Q: The target is a DUF1902 domain-containing protein from Alphaproteobacteria.

Target sequence: MKHVSIIVRAEWDEEAQVWVATSKDIDGLAVEAESFEALQPKVLAAVTDLVELNGFEGDGSLPDIPVHIMTDQLTRIPNPCH

Starting nanobody: QVQLQESGGGLVQPGGSLRLSCAASGFTFSLRIMSWVRQAPGKGLEVVSDIYGSGGYTYYADSVRGRFTISRDNAKNTLYLQMNSLKPEDTAVYYCAKIIYLGRGRSEEYRGPGTQVTVSS

Folding the sequences together gives this model.
Amino acid sequence: MKHVSIIVRAEWDEEAQVWVATSKDIDGLAVEAESFEALQPKVLAAVTDLVELNGFEGDGSLPDIPVHIMTDQLTRIPNPCH
Amino acid sequence: QVQLQESGGGLVQPGGSLRLSCAASGFTFSLRIMSWVRQAPGKGLEVVSDIYGSGGYTYYADSVRGRFTISRDNAKNTLYLQMNSLKPEDTAVYYCAKIIYLGRGRSEEYRGPGTQVTVSS
């Protein structure tokens, strides 16, 4: 199957106090950073290197490969019924 | 601080089985790609198998595919390697590793002290 884009999942590790980025689309991607802002350029650099080393099954007619860096955020509001 | 401790190695005859375990602490285990890597005498490190945090995605070296099974128990922070149909060429020190990219490819820098597996008649 051809990948349309690269999906990178970013999650906060409360115990290690770092953001962690992995991807099922790019083998070997495992990046850590102290902030989400610092994580993004590290992820893009790592993805670039890994694609060059190992290849990527994408659409070769396009000038670049889209990369989505996705995260989940849970937040809460006070319960007005409590 | 990352701590990884392998166990379960030993001496086994060809065709035998062993199950390796790795206890992990110092990081959120379920968020990490974990790996078994091995080093045979006089050789470099070889990646045996990887497993993603959910346990649903795995990778195996061609030399072990169909014989070894990687698994994890995220509730116990434990990584496993079931090794069946062992061959003399599987003789190595086996390391449990937390995988991280450091700008020159993946790194096995975060690994335990290893457990020896010897397959011999």

A: All structures and effects here are a model's predictions, and real binding may differ.

Q: The first step makes Phe27Arg and Ile100Val in the binder, numbering each chain sequentially. Phe27 grazes target Asp13, Glu15 and Ala16, and Ile100 rests against target Glu32. What happens?

A: Predicted affinity decreases sharply, and the model cannot place the binder reliably. Either mutation could be responsible. The starting design remains the template, the best so far.

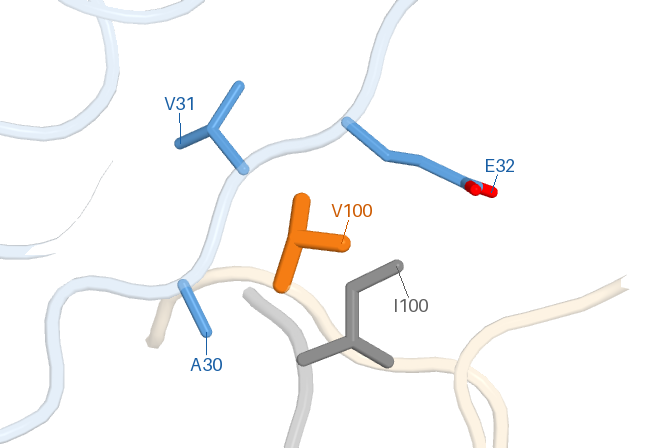
Binder Ile100Val near target Ala30, Val31 and Glu32, with the old side chain gray, the new one orange and the target blue. Only one of the repeated predictions is pictured each time, with dashes for its possible hydrogen bonds; the description keeps to bonds found in a majority of the models.

Q: What about Gly26Ser, Phe27Tyr and Tyr57Pro? Gly26's backbone hydrogen-bonds to target Glu15, which Phe27 brushes, and Tyr57 lies against target Lys24.

A: There is a large decrease in predicted affinity, with no dependable binding geometry. Losing a flexible glycine or adding a rigid proline may distort the loops.

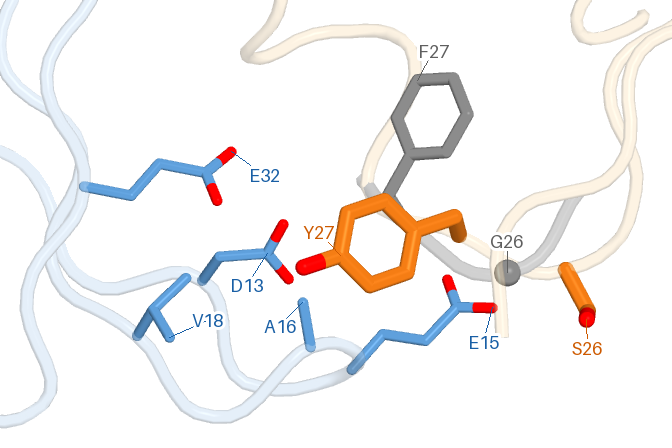
Binder Phe27Tyr and Gly26Ser, overlaid on the template's pose, near target Asp13, Glu15 and Ala16.

Q: And Leu31Ile with Ser107Tyr? Leu31 in CDR1 touches target Glu11 and Asp13, while Ser107 in CDR3 has no lasting contact.

A: Predicted affinity increases, and both mutations enter the template. Ile31 keeps those contacts and adds target Val20. Tyr107 lies against target Gly28 and hydrogen-bonds to its backbone. Binder Arg32 also gains packing against target Glu32, and binder Arg104 a backbone hydrogen bond to target Asp49. The broader contact probably helps, though neither mutation is tested alone.

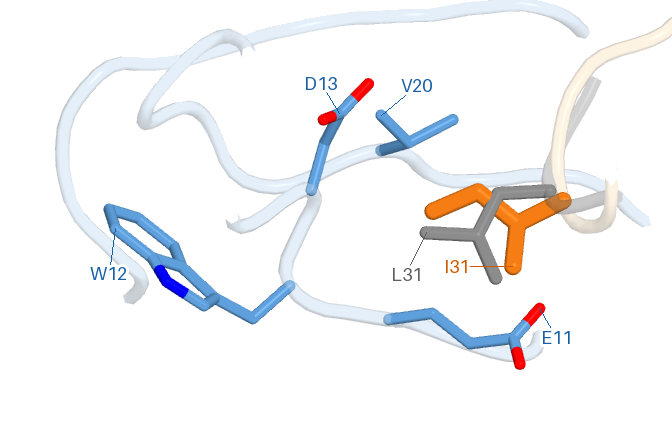
Binder Leu31Ile near target Glu11, Asp13 and Val20.

Q: Next come Ile31Asn and Ile100Val. Ile31 contacts target Glu11, Asp13 and Val20, and Ile100 meets target Glu32. How does that fare?

A: Predicted affinity decreases greatly, leaving no trustworthy pose. A small polar asparagine may suit Val20 poorly, and the shorter valine may cover less of Glu32.

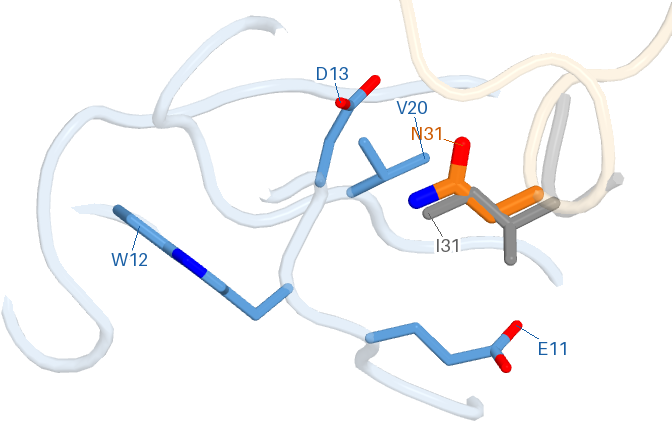
Binder Ile31Asn, overlaid on the template's pose, near target Glu11, Asp13 and Val20.

Q: What do Gly26Val and Phe27Arg do? Gly26 has its backbone bond to target Glu15, and Phe27 skims target Asp13, Glu15 and Ala16.

A: They decrease predicted affinity steeply, and the binder's placement becomes uncertain. The original residues may matter mainly for shaping CDR1.

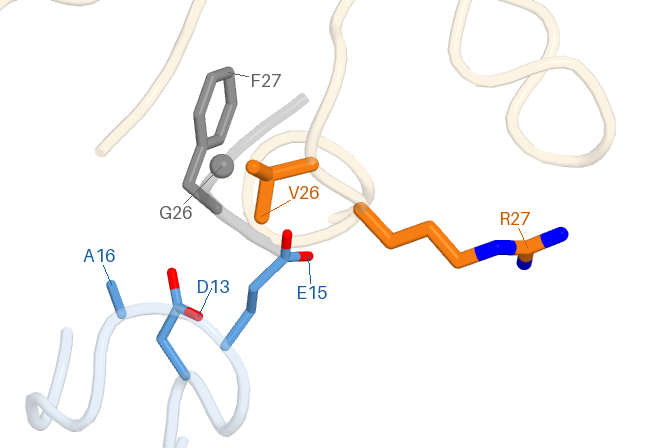
Binder Phe27Arg and Gly26Val, overlaid on the template's pose, near target Asp13, Glu15 and Ala16.

Q: How about Ser30Arg, Ile33Leu and Arg106Glu? Ile33 sits against target Thr22, and the other two lack stable contacts.

A: This step increases predicted affinity and becomes the template. Arg30 forms a salt bridge with target Glu11, Leu33 contacts target Gly28 and Ala30, and Glu106 finds no steady partner. Binder Tyr52 gains a hydrogen bond to the backbone of target Ile26, while binder Gly26 loses its bond to Glu15. Charge pairing on this acidic surface plausibly contributes, as may the shifted packing.

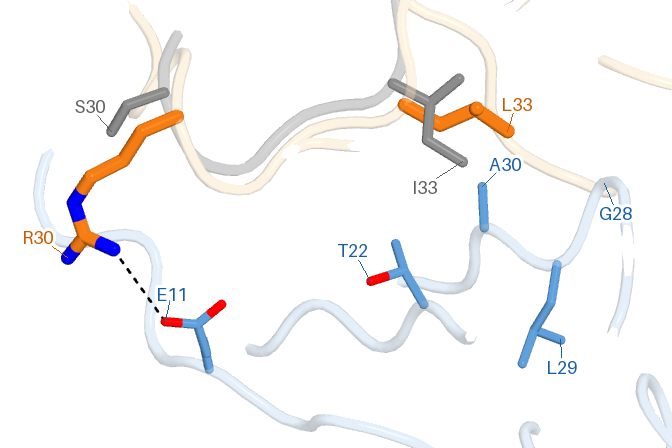
Binder Ile33Leu and Ser30Arg near target Glu11, Thr22, Gly28 and Ala30.

Q: And Phe29Leu with Arg32His? Phe29 has no consistent contact, while Arg32 forms salt bridges with target Asp13 and Glu32 and touches Val20.

A: Predicted affinity increases, so both are carried forward. His32 hydrogen-bonds to the same two acids and still touches Val20, while Leu29 has no steady contact. Binder Gly26 regains its bond, and binder Ser54 gains one to target Glu11. Binder Thr28 loses packing against Asp13, and binder Tyr52 loses bonds to the target backbone at Ile26 and Gly28. The smaller side chains may let CDR1 settle better.

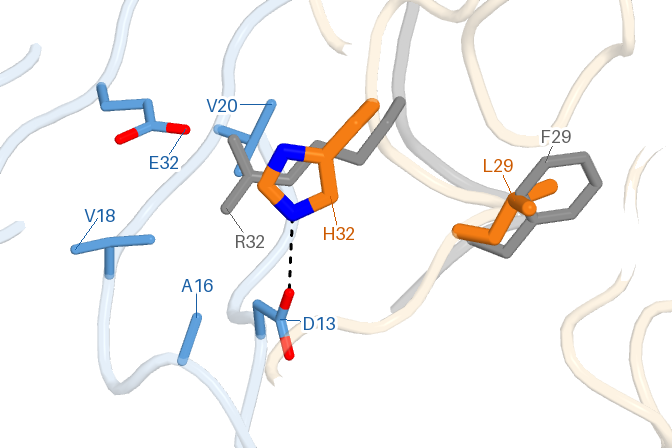
Binder Arg32His and Phe29Leu with target Asp13, Val20 and Glu32.

Q: What follows from Ile31Tyr, Tyr52Asn and Tyr101Ala? Ile31 covers target Glu11, Asp13 and Val20. Tyr52 touches target Thr22 and bonds to Ser23's backbone. Tyr101 pairs backbones with target Ala30, lies against Ala46, Asp49 and Leu50 on a target helix, and hydrogen-bonds to Asp49.

A: A large decrease in predicted affinity, without a credible pose. Alanine cannot cover the helix as a ring does, which is one possible cause.

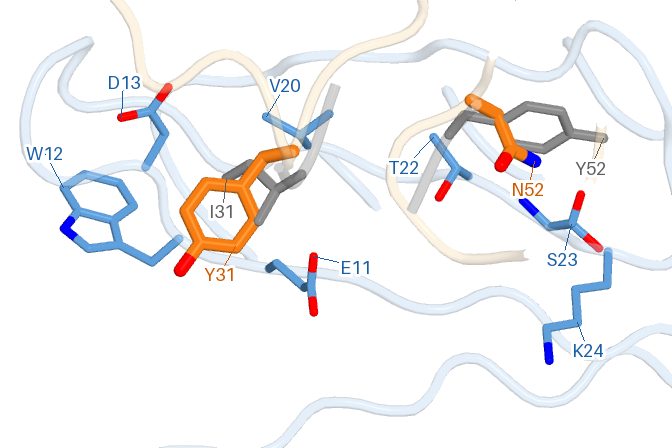
Binder Ile31Tyr and Tyr52Asn near target Glu11, Val20, Thr22 and Ser23.

Q: What of Phe27Asn, His32Arg and Tyr101Ile? Phe27 brushes the target around Glu15, His32 bonds to target Asp13 and Glu32, and Tyr101 meets the helix.

A: Predicted affinity decreases heavily, and no reliable complex emerges. Earlier templates accommodate Arg32, so losing one or both aromatic rings is the likelier cause.

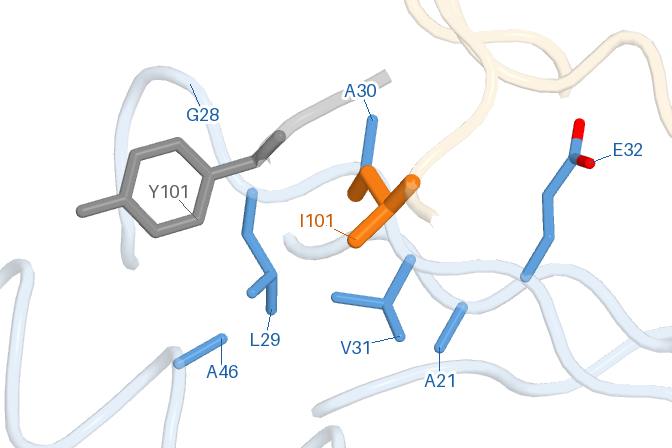
Binder Tyr101Ile, overlaid on the template's pose, near target Ala30, Val31 and Ala46.

Q: And Tyr52Phe, Ser54Pro and Tyr101Ile? On the target, Tyr52 contacts Thr22 and Ser23, Ser54 bonds to Glu11, and Tyr101 bonds to Asp49.

A: The decrease in predicted affinity is large, with the pose unresolved. Each mutation removes a hydroxyl, so lost hydrogen bonds may contribute.

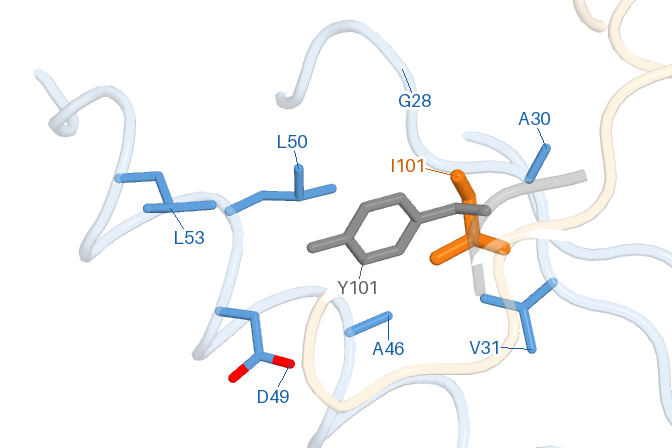
Binder Tyr101Ile near target Ala46, Asp49, Leu50 and Leu53.

Q: Now take Thr28Arg, Lys98Tyr and Ile100Arg. Thr28 bonds to target Asp13 through backbone and side chain. Lys98 forms a salt bridge with target Glu32, which Ile100 touches. What is the result?

A: Predicted affinity decreases sharply. Arg28 touches Asp13 but keeps only the backbone bond. Tyr98 hardly reaches Glu32, and Arg100 takes over the salt bridge. Adding arginines near acids apparently cannot replace the original arrangement.

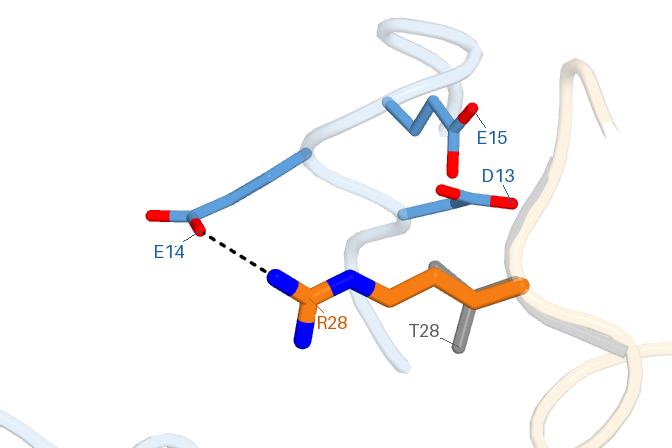
Binder Thr28Arg near target Asp13, Glu14 and Glu15.

Q: How do Ile31Leu and Leu33Tyr compare? Ile31 touches target Glu11, Asp13 and Val20, and Leu33 touches target Gly28 and Ala30.

A: Predicted affinity is essentially unchanged, and the template stays. Leu31 loses Val20, while Tyr33 keeps both contacts, suggesting room for a ring. Binder Tyr52 trades target Thr22 and Ser23 for a hydrogen bond to Asp27.

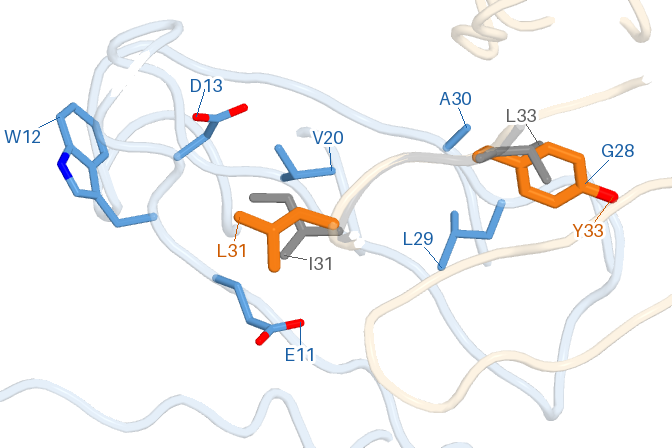
Binder Ile31Leu and Leu33Tyr near target Asp13, Val20, Gly28 and Ala30.

Q: What about Ile31Lys and Tyr101Asn? Ile31 sits on target Glu11, Asp13 and Val20, and Tyr101 on target Ala46, Asp49 and Leu50.

A: Together they greatly decrease predicted affinity, and the model finds no convincing placement. Asparagine is probably too short and polar for Ala46 and Leu50, though the lysine may also cost something.

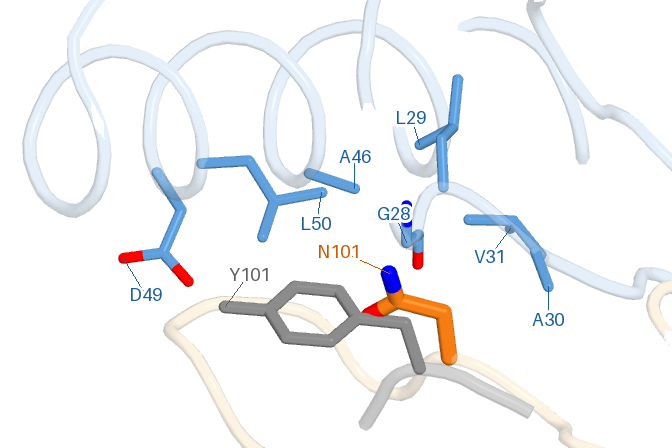
Binder Tyr101Asn, overlaid on the template's pose, near target Ala46, Asp49 and Leu50.

Q: And Thr28Tyr with Leu33Trp? Thr28 hydrogen-bonds to target Asp13, and Leu33 rests on target Gly28 and Ala30.

A: Predicted affinity decreases. Tyr28 keeps the backbone bond but exchanges the side-chain bond for packing against target Asp13 and Glu15. Trp33 retains leucine's contacts, yet binder Tyr52 loses target Thr22 and Ser23, and binder Tyr107 loses its bond to Gly28. Tryptophan's bulk may displace these neighbors.

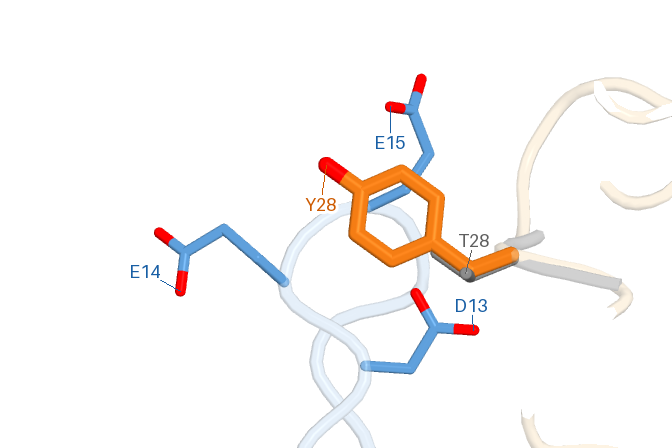
Binder Thr28Tyr near target Asp13, Glu14 and Glu15.

Q: What happens with Phe27Asn and Tyr101Val? Phe27 lightly touches target Asp13, Glu15 and Ala16, and Tyr101 lies against the helix.

A: Predicted affinity decreases steeply, with no pose certain enough to interpret. Valine is hydrophobic but probably lacks tyrosine's reach, and Phe27Asn may unsettle CDR1.

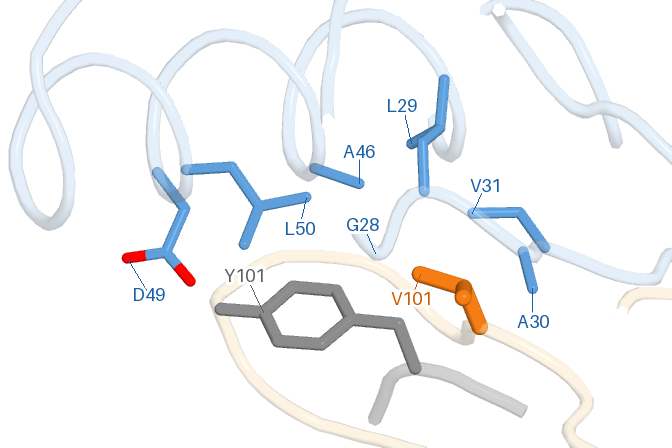
Binder Tyr101Val, overlaid on the template's pose, near target Ala46, Asp49 and Leu50.

Q: And Thr28Tyr with Ile31His? Thr28 bonds to target Asp13, and Ile31 contacts target Glu11, Asp13 and Val20.

A: Predicted affinity holds about level, so the template is kept. Tyr28 behaves as before, and His31 preserves the packing while adding a hydrogen bond to Glu11. Binder Arg30 loses its salt bridge and Gly26 its backbone bond, perhaps offsetting the gains. This points toward tryptophan as the burden in the earlier Thr28Tyr step.

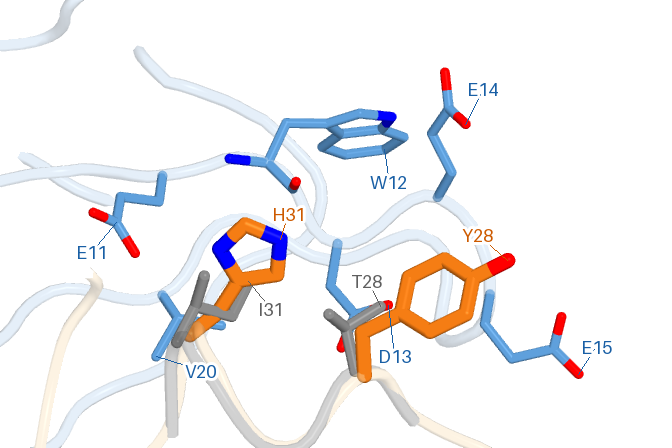
Binder Ile31His and Thr28Tyr near target Glu11, Asp13, Glu15 and Val20.

Q: Which design is best overall?

A: The one carrying Phe29Leu, Ser30Arg, Leu31Ile, Arg32His, Ile33Leu, Arg106Glu and Ser107Tyr. Its predicted affinity increases greatly over the start, with moderate confidence in the modelled interface.

Its sequence: QVQLQESGGGLVQPGGSLRLSCAASGFTLRIHLMSWVRQAPGKGLEVVSDIYGSGGYTYYADSVRGRFTISRDNAKNTLYLQMNSLKPEDTAVYYCAKIIYLGRGEYEEYRGPGTQVTVSS

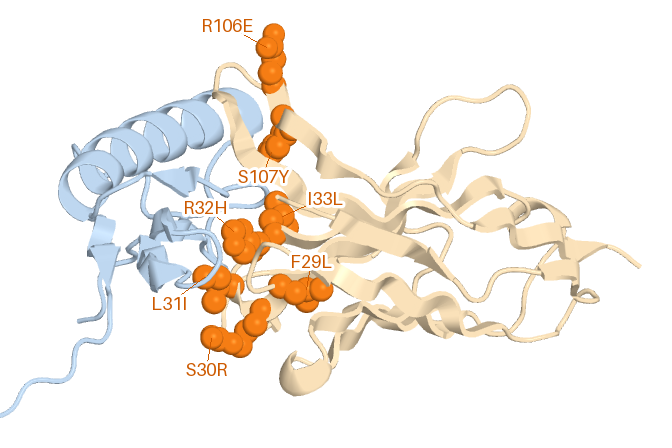
The whole final complex, with the target pale blue, the binder pale orange and side chains that differ from the start as orange spheres.

Q: What does this target want from a binder?

A: The predictions favor well-placed polar partners for its acidic strands: binder Arg30 and Ser54 for target Glu11, Thr28 and His32 for target Asp13, and His32 and Lys98 for target Glu32. They favor medium-sized hydrophobic side chains at binder positions 31, 33 and 100, although His31 and Tyr33 are tolerated in the combinations tried. Binder tyrosines extend the interface, with Tyr101 on the target helix, Tyr52 on target Thr22 and Tyr107 on target Gly28.

The predictions disfavor smaller replacements for binder Tyr101, changes to Gly26 or Phe27, prolines in CDR2, tryptophan at 33, and disturbing Lys98 and Ile100. Every step combines mutations, so these single-position preferences remain inferences.